Editing a nanobody against a Bacillota mRNA interferase

The target is an mRNA interferase from Bacillota: MKRGEVYLADLSPVQGSEQGGKRPVVIIQNNVGNRHSPTVIVAAITGKINKAKIPTHVEISKEAYKLDMDSVILLEQIRTVDKTRLQEKLTYLDEDKMREVNEALKVSLELEPKKKRKKNKTNRK

The starting nanobody, numbered sequentially rather than by an antibody scheme: QVQLQESGGGLVQAGGSLRLTCALSERTDSFDLLGWFRQPPGKEREFVASLTVGGGVTHYTDSVKGRFTISRDNAENTLYLQMNSLKTEDTAVYYCAAFNFGLRAGEEYKEYWGQGTQVTVSS

Folding the sequences together gives this model.
């Protein structure tokens, strides 16, 4: 299991005879933790085309990522789950998409770096 | 059938304040996310603020940070947007929204939207 991999996971508590829904998730935990911890940190994925643009959401296309439908990663809907809840690997997000994920995580967790002052470098010739 | 209704909009001078209210037909802790969006004249609807119900965490678009505050009252089924230090660029129709993302067994993704309330900020 590595950061940026998408798994099918059961995020529902098992209650009586109800059938739990399986939902795609993306692993957002660092790879040291992914290797050594019994748990991983994931963000939920939903298969609805968004009518709203929300800064903690990252769109992923079914064509580019071989999913059943266009989907959205919900970086404000994060959980720590036991690795045994992760079933099949569905896909892996590339570096560009993970940069979008990282930006959405910064918003979600208020981890925004201090705004860099624009340096107008005039050492062009 | 979940219903949302905004109120509290109107005309206000720049530098003034307004408090928008969104009445929901259900408790606010029935949802995963609550939010305010706005549509400025001639532009697409844009995100303003959100509140993650499970953690109570708030997020704001950069242009309103420090001036607007999203909050809720679960006992009154109400979402609020306190808007301070209003600017002419805040002129828009404001929409409240509530989201269920279909993350639990038996739930489906649902978005619920109000009809909007006009906010006009004069210089």
């Amino acid at each position: 299991m590595k950061r940026g991999e998408v798994y099918l996971a059961d995020l529902s508590p098992v209650q009586g005879s109800e059938q739990g829904g399986k939902r795609p998730v993306v692993i957002i935990q660092n790879n040291v933790g992914n290797r050594h911890s019994p748990t991983v940190i994931v963000a939920a994925i939903t298969g609805k085309i968004n009518k709203a643009k929300i800064p903690t959401h990252v769109e992923i296309s079914k064509e580019a990522y071989k999913l059943d439908m266009d989907s959205v990663i919900l970086l404000e809907q994060i959980r720590t789950v036991d690795k045994t809840r992760l079933q099949e690997k569905l896909t892996y997000l590339d570096e560009d998409k993970m940069r979008e994920v990282n930006e959405a995580l910064k918003v979600s967790l208020e981890l925004e770096p201090k705004k860099k002052r624009k340096k107008n470098k005039t050492n062009r010739k | 059938q979940v219903q949302l209704q905004e109120s509290g909009g109107g005309l206000v001078q720049a530098g003034g304040s307004l408090r928008l209210t969104c009445a929901l037909s259900e408790r606010t802790d029935s949802f995963d996310l609550l939010g305010w969006f706005r549509q400025p004249p001639g532009k697409e609807r844009e995100f303003v603020a959100s509140l993650t119900v499970g953690g109570g965490v708030t997020h704001y678009t950069d242009s309103v940070k420090g001036r607007f505050t999203i909050s809720r009252d679960n006992a009154e089924n109400t979402l609020y947007l306190q808007m301070n230090s209003l600017k002419t660029e805040d002129t828009a129709v404001y929409y409240c929204a509530a989201f269920n993302f279909g993350l639990r067994a038996g739930e489906e993704y649902k978005e619920y939207w109000g009809q909007g309330t006009q906010v006009t900020v004069s210089s």

Nothing here is measured in the laboratory; all structures and effects on binding are model predictions.

What does the binder edit pair Asp32→Ser/Ala105→Gly, in CDR1 and CDR3, do?

Result: The variant scores below the starting design, which remains the reference, the best design so far. Ala105 lies against target Gly20 and makes a backbone hydrogen bond to target Ser12, whereas glycine only grazes target Gly20 and Gly21. Position 32 hardly reaches the target either way. Lost packing or a floppier loop may be responsible, though neither edit is tested alone.

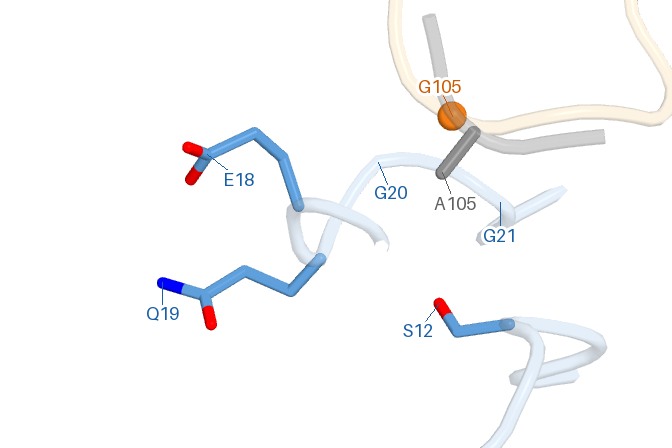
Ala105→Gly, with the old side chain gray, the new residue orange, and target residues including Ser12, Gly20 and Gly21 blue. Dashes in these pictures mark polar contacts in a single prediction; the text goes by what most predictions agree on, which may be fewer bonds.

How does Phe99→Asp in CDR3 fare?

Result: It is a large predicted loss. Phe99 rests on target Ala52 and Ile54, and with aspartate the model cannot place the binder reliably. Burying a charge against these nonpolar side chains is probably costly.

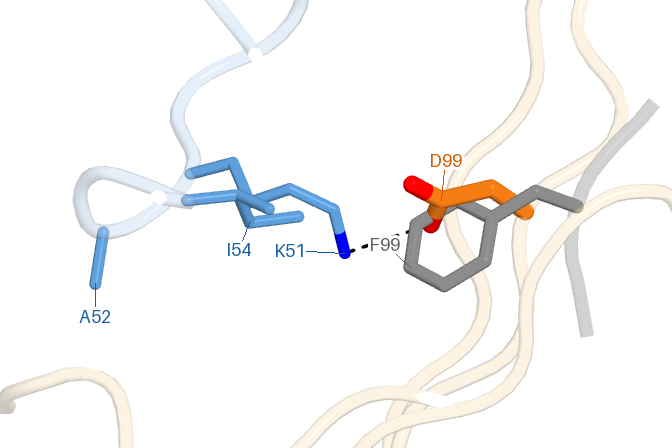
Phe99→Asp beside target Lys51, Ala52 and Ile54.

What happens with Ala105→Gln in CDR3?

Result: The prediction is essentially unchanged, and the reference stays. Glutamine leans on target Gln19, replacing alanine's contacts with target Ser12 and Gly20. The hydrogen bond to Ser12 thus appears dispensable, at least when other packing is available.

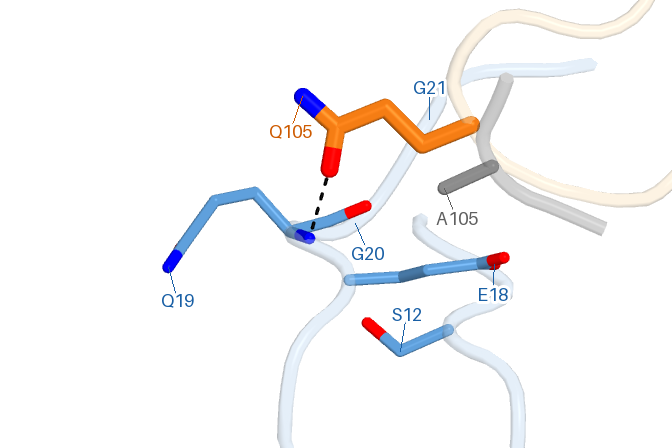
Ala105→Gln near target Ser12, Gln19 and Gly20.

What follows from Phe101→Leu/Glu107→Phe, both in CDR3?

Result: The variant scores level with the reference and is not kept. Leu101 retains the backbone hydrogen bond to target Thr46 and packing against target Leu74 and Gln77, but loses target His57. Neither residue at 107 makes lasting contact, while binder Glu111 gains a hydrogen bond to the backbone of target Ala52. An aromatic ring at 101 seems optional.

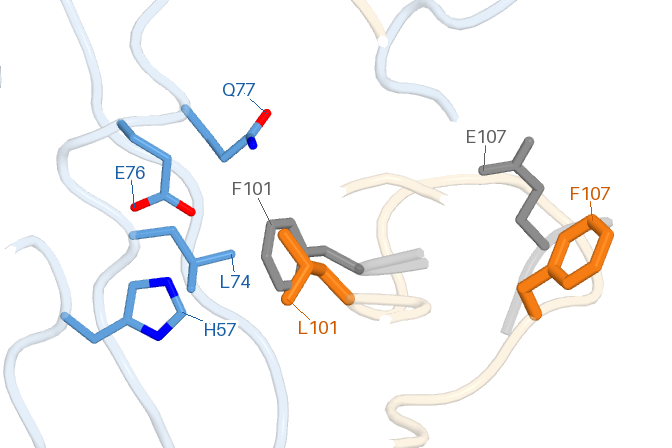
Phe101→Leu/Glu107→Phe with target His57, Leu74 and Gln77.

How does Gly102→Ala/Glu111→Asp in CDR3 compare?

Result: It is computed to be neutral, so the reference stands. Ala102 keeps the backbone hydrogen bond to target Arg23, suggesting room for a methyl group. Either acid at 111 only brushes the target around Lys51. Binder His59 loses its contacts with target Ser108 at no evident net cost.

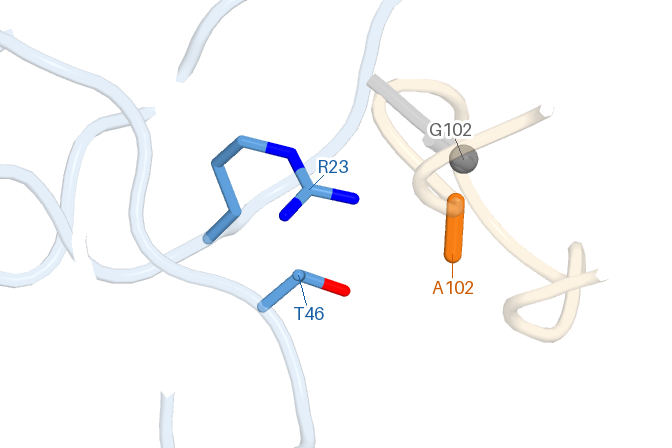
Gly102→Ala beside target Arg23 and Thr46.

What is the effect of Asp32→Ala/Tyr109→Trp, in CDR1 and CDR3?

Result: The predicted effect is strongly negative. In the reference, Tyr109 sits against target Thr46 and Lys48, and Asp32 just reaches target Gln77. The variant has no dependable modelled arrangement. The bulkier tryptophan may not fit, but removing the aspartate could also matter.

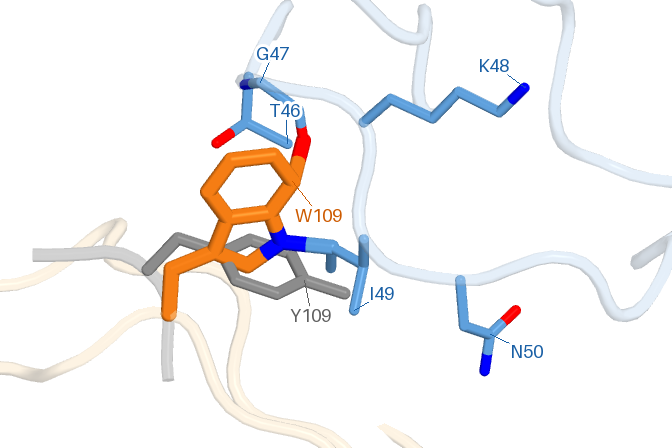
Tyr109→Trp along target Thr46 to Asn50.

Where does His59→Tyr/Glu111→Tyr, in CDR2 and CDR3, land?

Result: It comes out behind in the prediction. His59 contacts target Thr56, Val107 and Ser108 and hydrogen-bonds to the Ser108 backbone. Tyr59 still bonds to that serine but loses the valine, while Tyr111 packs against target Ile49 and Asn50, where glutamate made little contact. This mixed exchange does not clearly explain the loss.

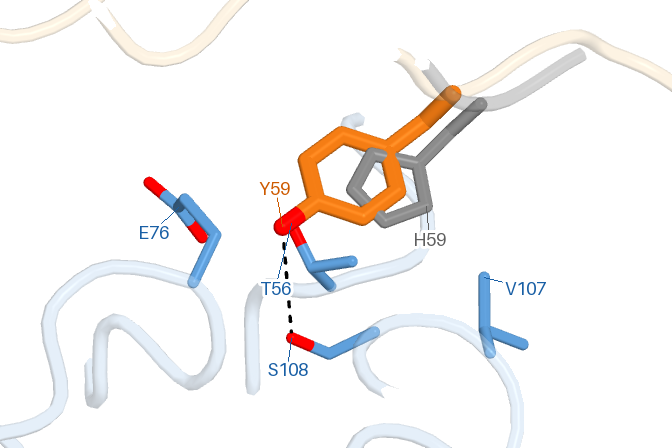
His59→Tyr with target Thr56, Val107 and Ser108.

What comes of Leu103→Ile/Tyr109→Leu in CDR3?

Result: The pair is a predicted gain and becomes the reference. Residue 103 keeps target Gln77 and exchanges target Ala44 for Arg23. Residue 109 keeps target Thr46 and exchanges target Lys48 for Gly47 and Ile49, and binder Glu111 now also meets that isoleucine. These aliphatic shapes may fit the surface more closely, although the credit cannot be divided.

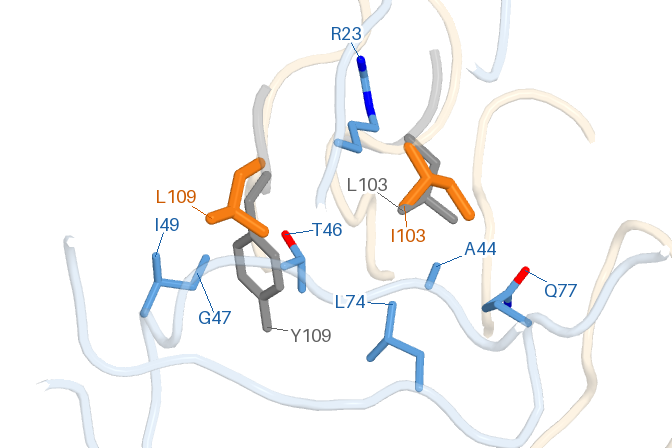
Leu103→Ile/Tyr109→Leu with target Arg23, Thr46, Gly47, Ile49 and Gln77.

How does Arg104→Trp/Glu111→Tyr in CDR3 perform?

Result: It scores far below the reference. Arg104 makes a backbone hydrogen bond to target Arg23, and Glu111 contacts target Ile49 and hydrogen-bonds to target Asn50. With both charged residues replaced by aromatic ones, the binder's placement becomes uncertain. Added bulk or lost polar interactions could be the cause.

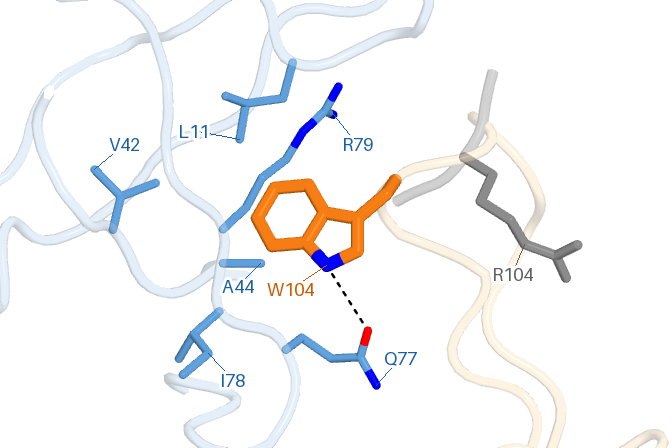
Arg104→Trp near target Val42, Ala44, Gln77 and Arg79.

What does Phe99→Leu in CDR3 do?

Result: It is computed to be favorable and is carried forward. Leucine only skims target Ile54, where phenylalanine packed, and the binder shifts. Binder Ile103 gains contact with target Gln19 and a backbone-to-backbone hydrogen bond with target Gly20. Binder His59 gains a bond to the backbone of target Val107, while binder Leu109 leaves target Thr46. A smaller side chain that, unlike aspartate, stays nonpolar may let the rest of the interface settle.

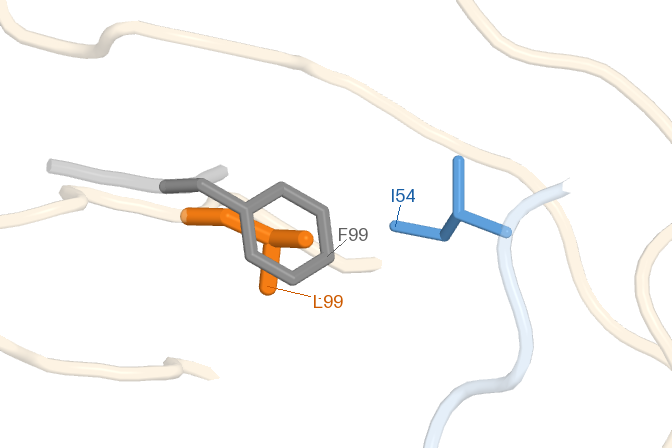
Phe99→Leu beside target Ile54.

What if Ile103→Leu/Leu109→Tyr restores these two starting CDR3 residues?

Result: The predicted effect is negative. Leu103 contacts target Ala44 and Leu74 instead of Gln19, Arg23 and Gln77, and loses the bond with target Gly20. Tyr109 moves to target Lys48 and Asn50, hydrogen-bonding to the latter, while binder framework residues Phe37 and Phe47 lose target Ile54. The isoleucine and leucine pair is therefore preferred with either phenylalanine or leucine at 99.

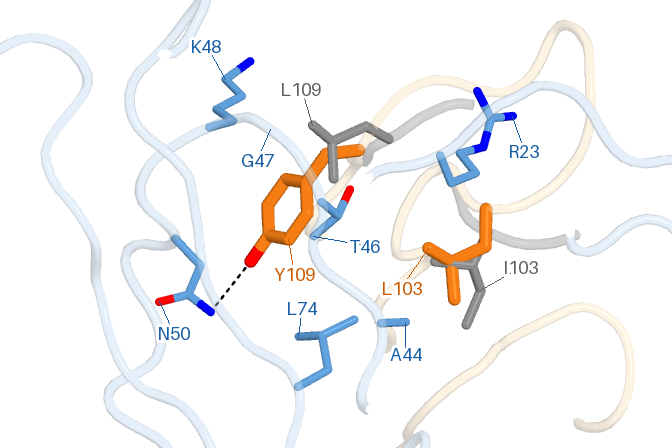
Ile103→Leu/Leu109→Tyr with target Arg23, Ala44, Lys48, Asn50 and Leu74.

How does Arg104→Val in CDR3 turn out?

Result: It comes out far behind in the prediction. Arginine lies against target Ser17, whereas valine scarcely reaches target Glu18 and Arg23. Binder Ile103 loses target Gln19 and Gly20, and the backbone bond to target Thr46 passes from binder Phe101 to Gly102. The short, branched side chain seems to disturb the surrounding loop.

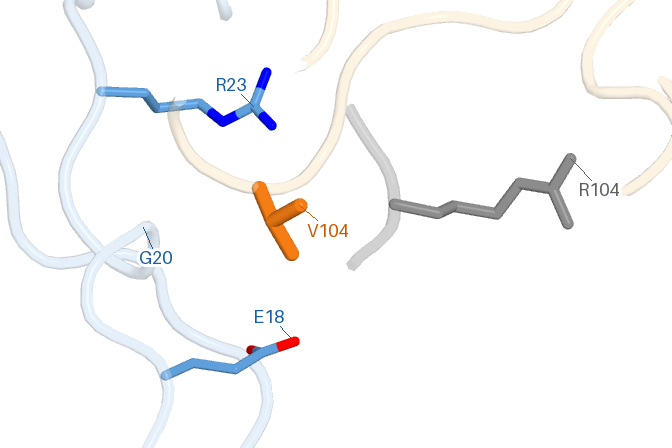
Arg104→Val near target Glu18, Gly20 and Arg23, with the old binder laid onto the new pose.

What happens with His59→Asn/Glu111→Ser, in CDR2 and CDR3?

Result: The pair is computed to be unfavorable. Asn59 retains only packing against target Val107, losing histidine's hydrogen bonds. Ser111 loses the bond to the backbone of target Asn50 and hardly reaches target Ile49. Binder Ile103 also loses its bond to target Arg23, and binder Trp113 parts from target Ala52. Either shortened side chain could contribute.

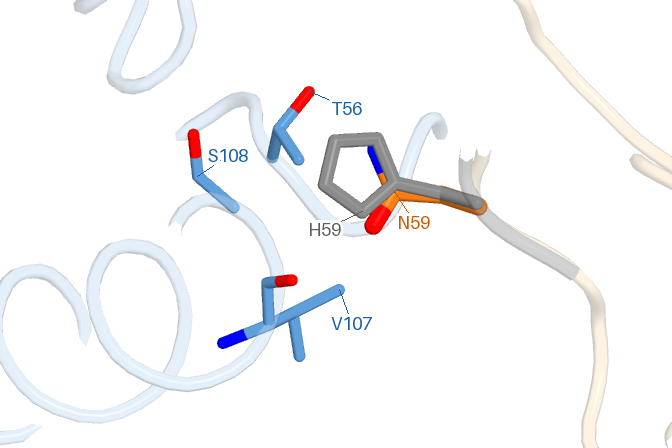
His59→Asn with target Thr56, Val107 and Ser108.

What is the effect of Gly102→Ile in CDR3?

Result: The predicted loss is large. Glycine's backbone hydrogen-bonds to target Arg23, and with isoleucine no trustworthy complex emerges. Since alanine is tolerated in an earlier variant, this site probably accepts only small residues.

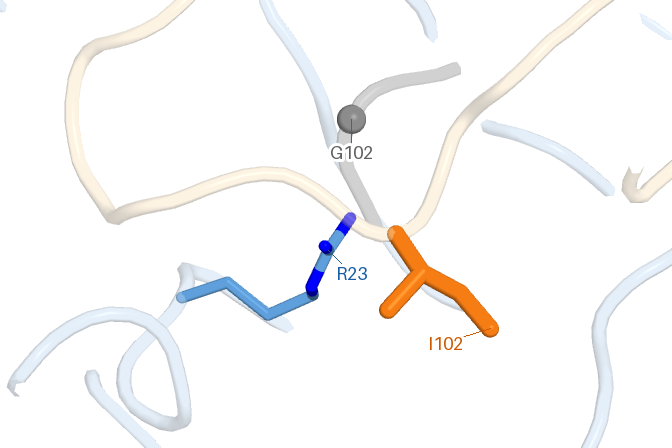
Gly102→Ile beside target Arg23.

How does Gly54→Ser/His59→Val in CDR2 compare?

Result: It comes out ahead in the prediction and becomes the reference. Binder position 54 has no lasting target contact before or after. Val59 gives up histidine's hydrogen bonds to the backbones of target Val107 and Ser108, and only lightly touches target Pro55, Thr56 and Val107. The contacts do not explain the gain, and neither edit is isolated.

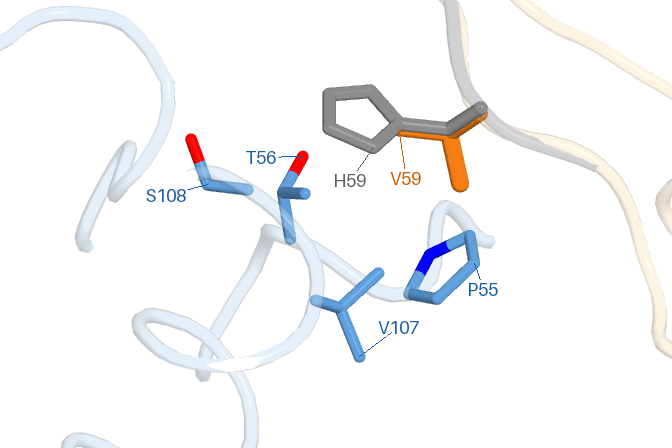
His59→Val with target Pro55, Thr56, Val107 and Ser108.

What follows from Leu109→Lys in CDR3?

Result: The prediction hardly moves, so leucine stays. Both residues rest on target Gly47, and lysine adds a hydrogen bond to the backbone of target Lys48. The cost of drawing its charge away from water may offset that bond.

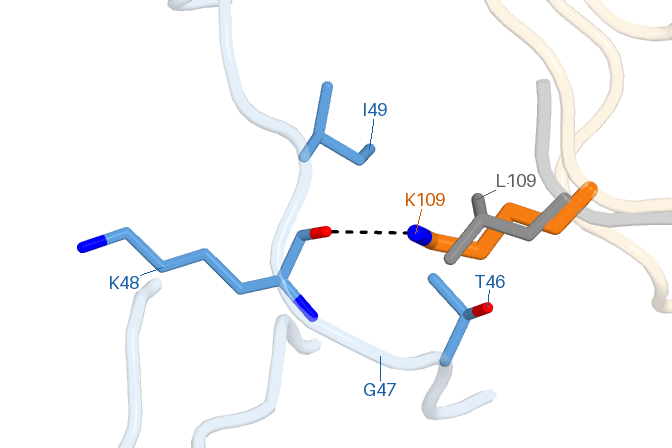
Leu109→Lys along target Thr46 to Ile49.

The best design overall carries Gly54→Ser/His59→Val/Phe99→Leu/Leu103→Ile/Tyr109→Leu. It scores far above the start, and its interface is predicted with confidence.

Its sequence: QVQLQESGGGLVQAGGSLRLTCALSERTDSFDLLGWFRQPPGKEREFVASLTVSGGVTVYTDSVKGRFTISRDNAENTLYLQMNSLKTEDTAVYYCAALNFGIRAGEELKEYWGQGTQVTVSS

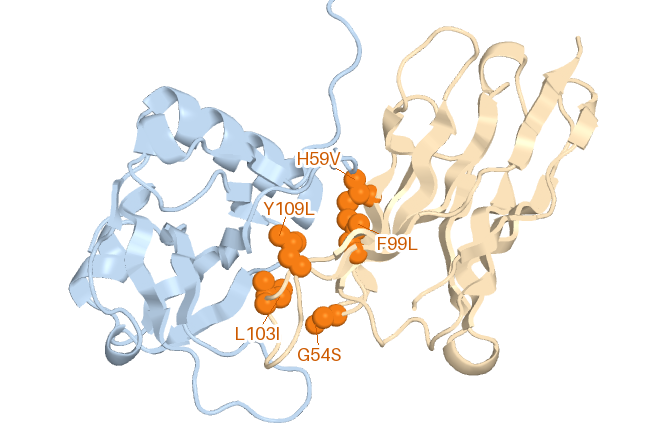
The final complex, with the target pale blue, the binder pale orange and side chains that differ from the start as orange spheres.

The predictions favor a binder whose CDR3 combines backbone hydrogen bonds with nonpolar packing. The backbone of binder residues 101 to 103 bonds to target Thr46, Arg23 and Gly20. This stretch does best with a hydrophobic residue at 101, a very small one at 102, and isoleucine at 103 paired with leucine at 109, where lysine also serves. Arg104 lies against target Ser17, and Glu111 bonds to the target backbone from Asn50 to Ala52.

The target's nonpolar patch of Ala52, Ile54 and Pro55 is covered by binder Leu33, Phe37, Phe47, Leu99 and Trp113, with leucine preferred over phenylalanine at 99. In CDR2, Ser54 and Val59 are favored together despite making little contact.

The predictions argue against aspartate at 99, a bulky residue at 102 and valine at 104. Less certainly, because the edits come in pairs, they disfavor glycine at 105, tryptophan at 104 or 109, and tyrosine or serine at 111.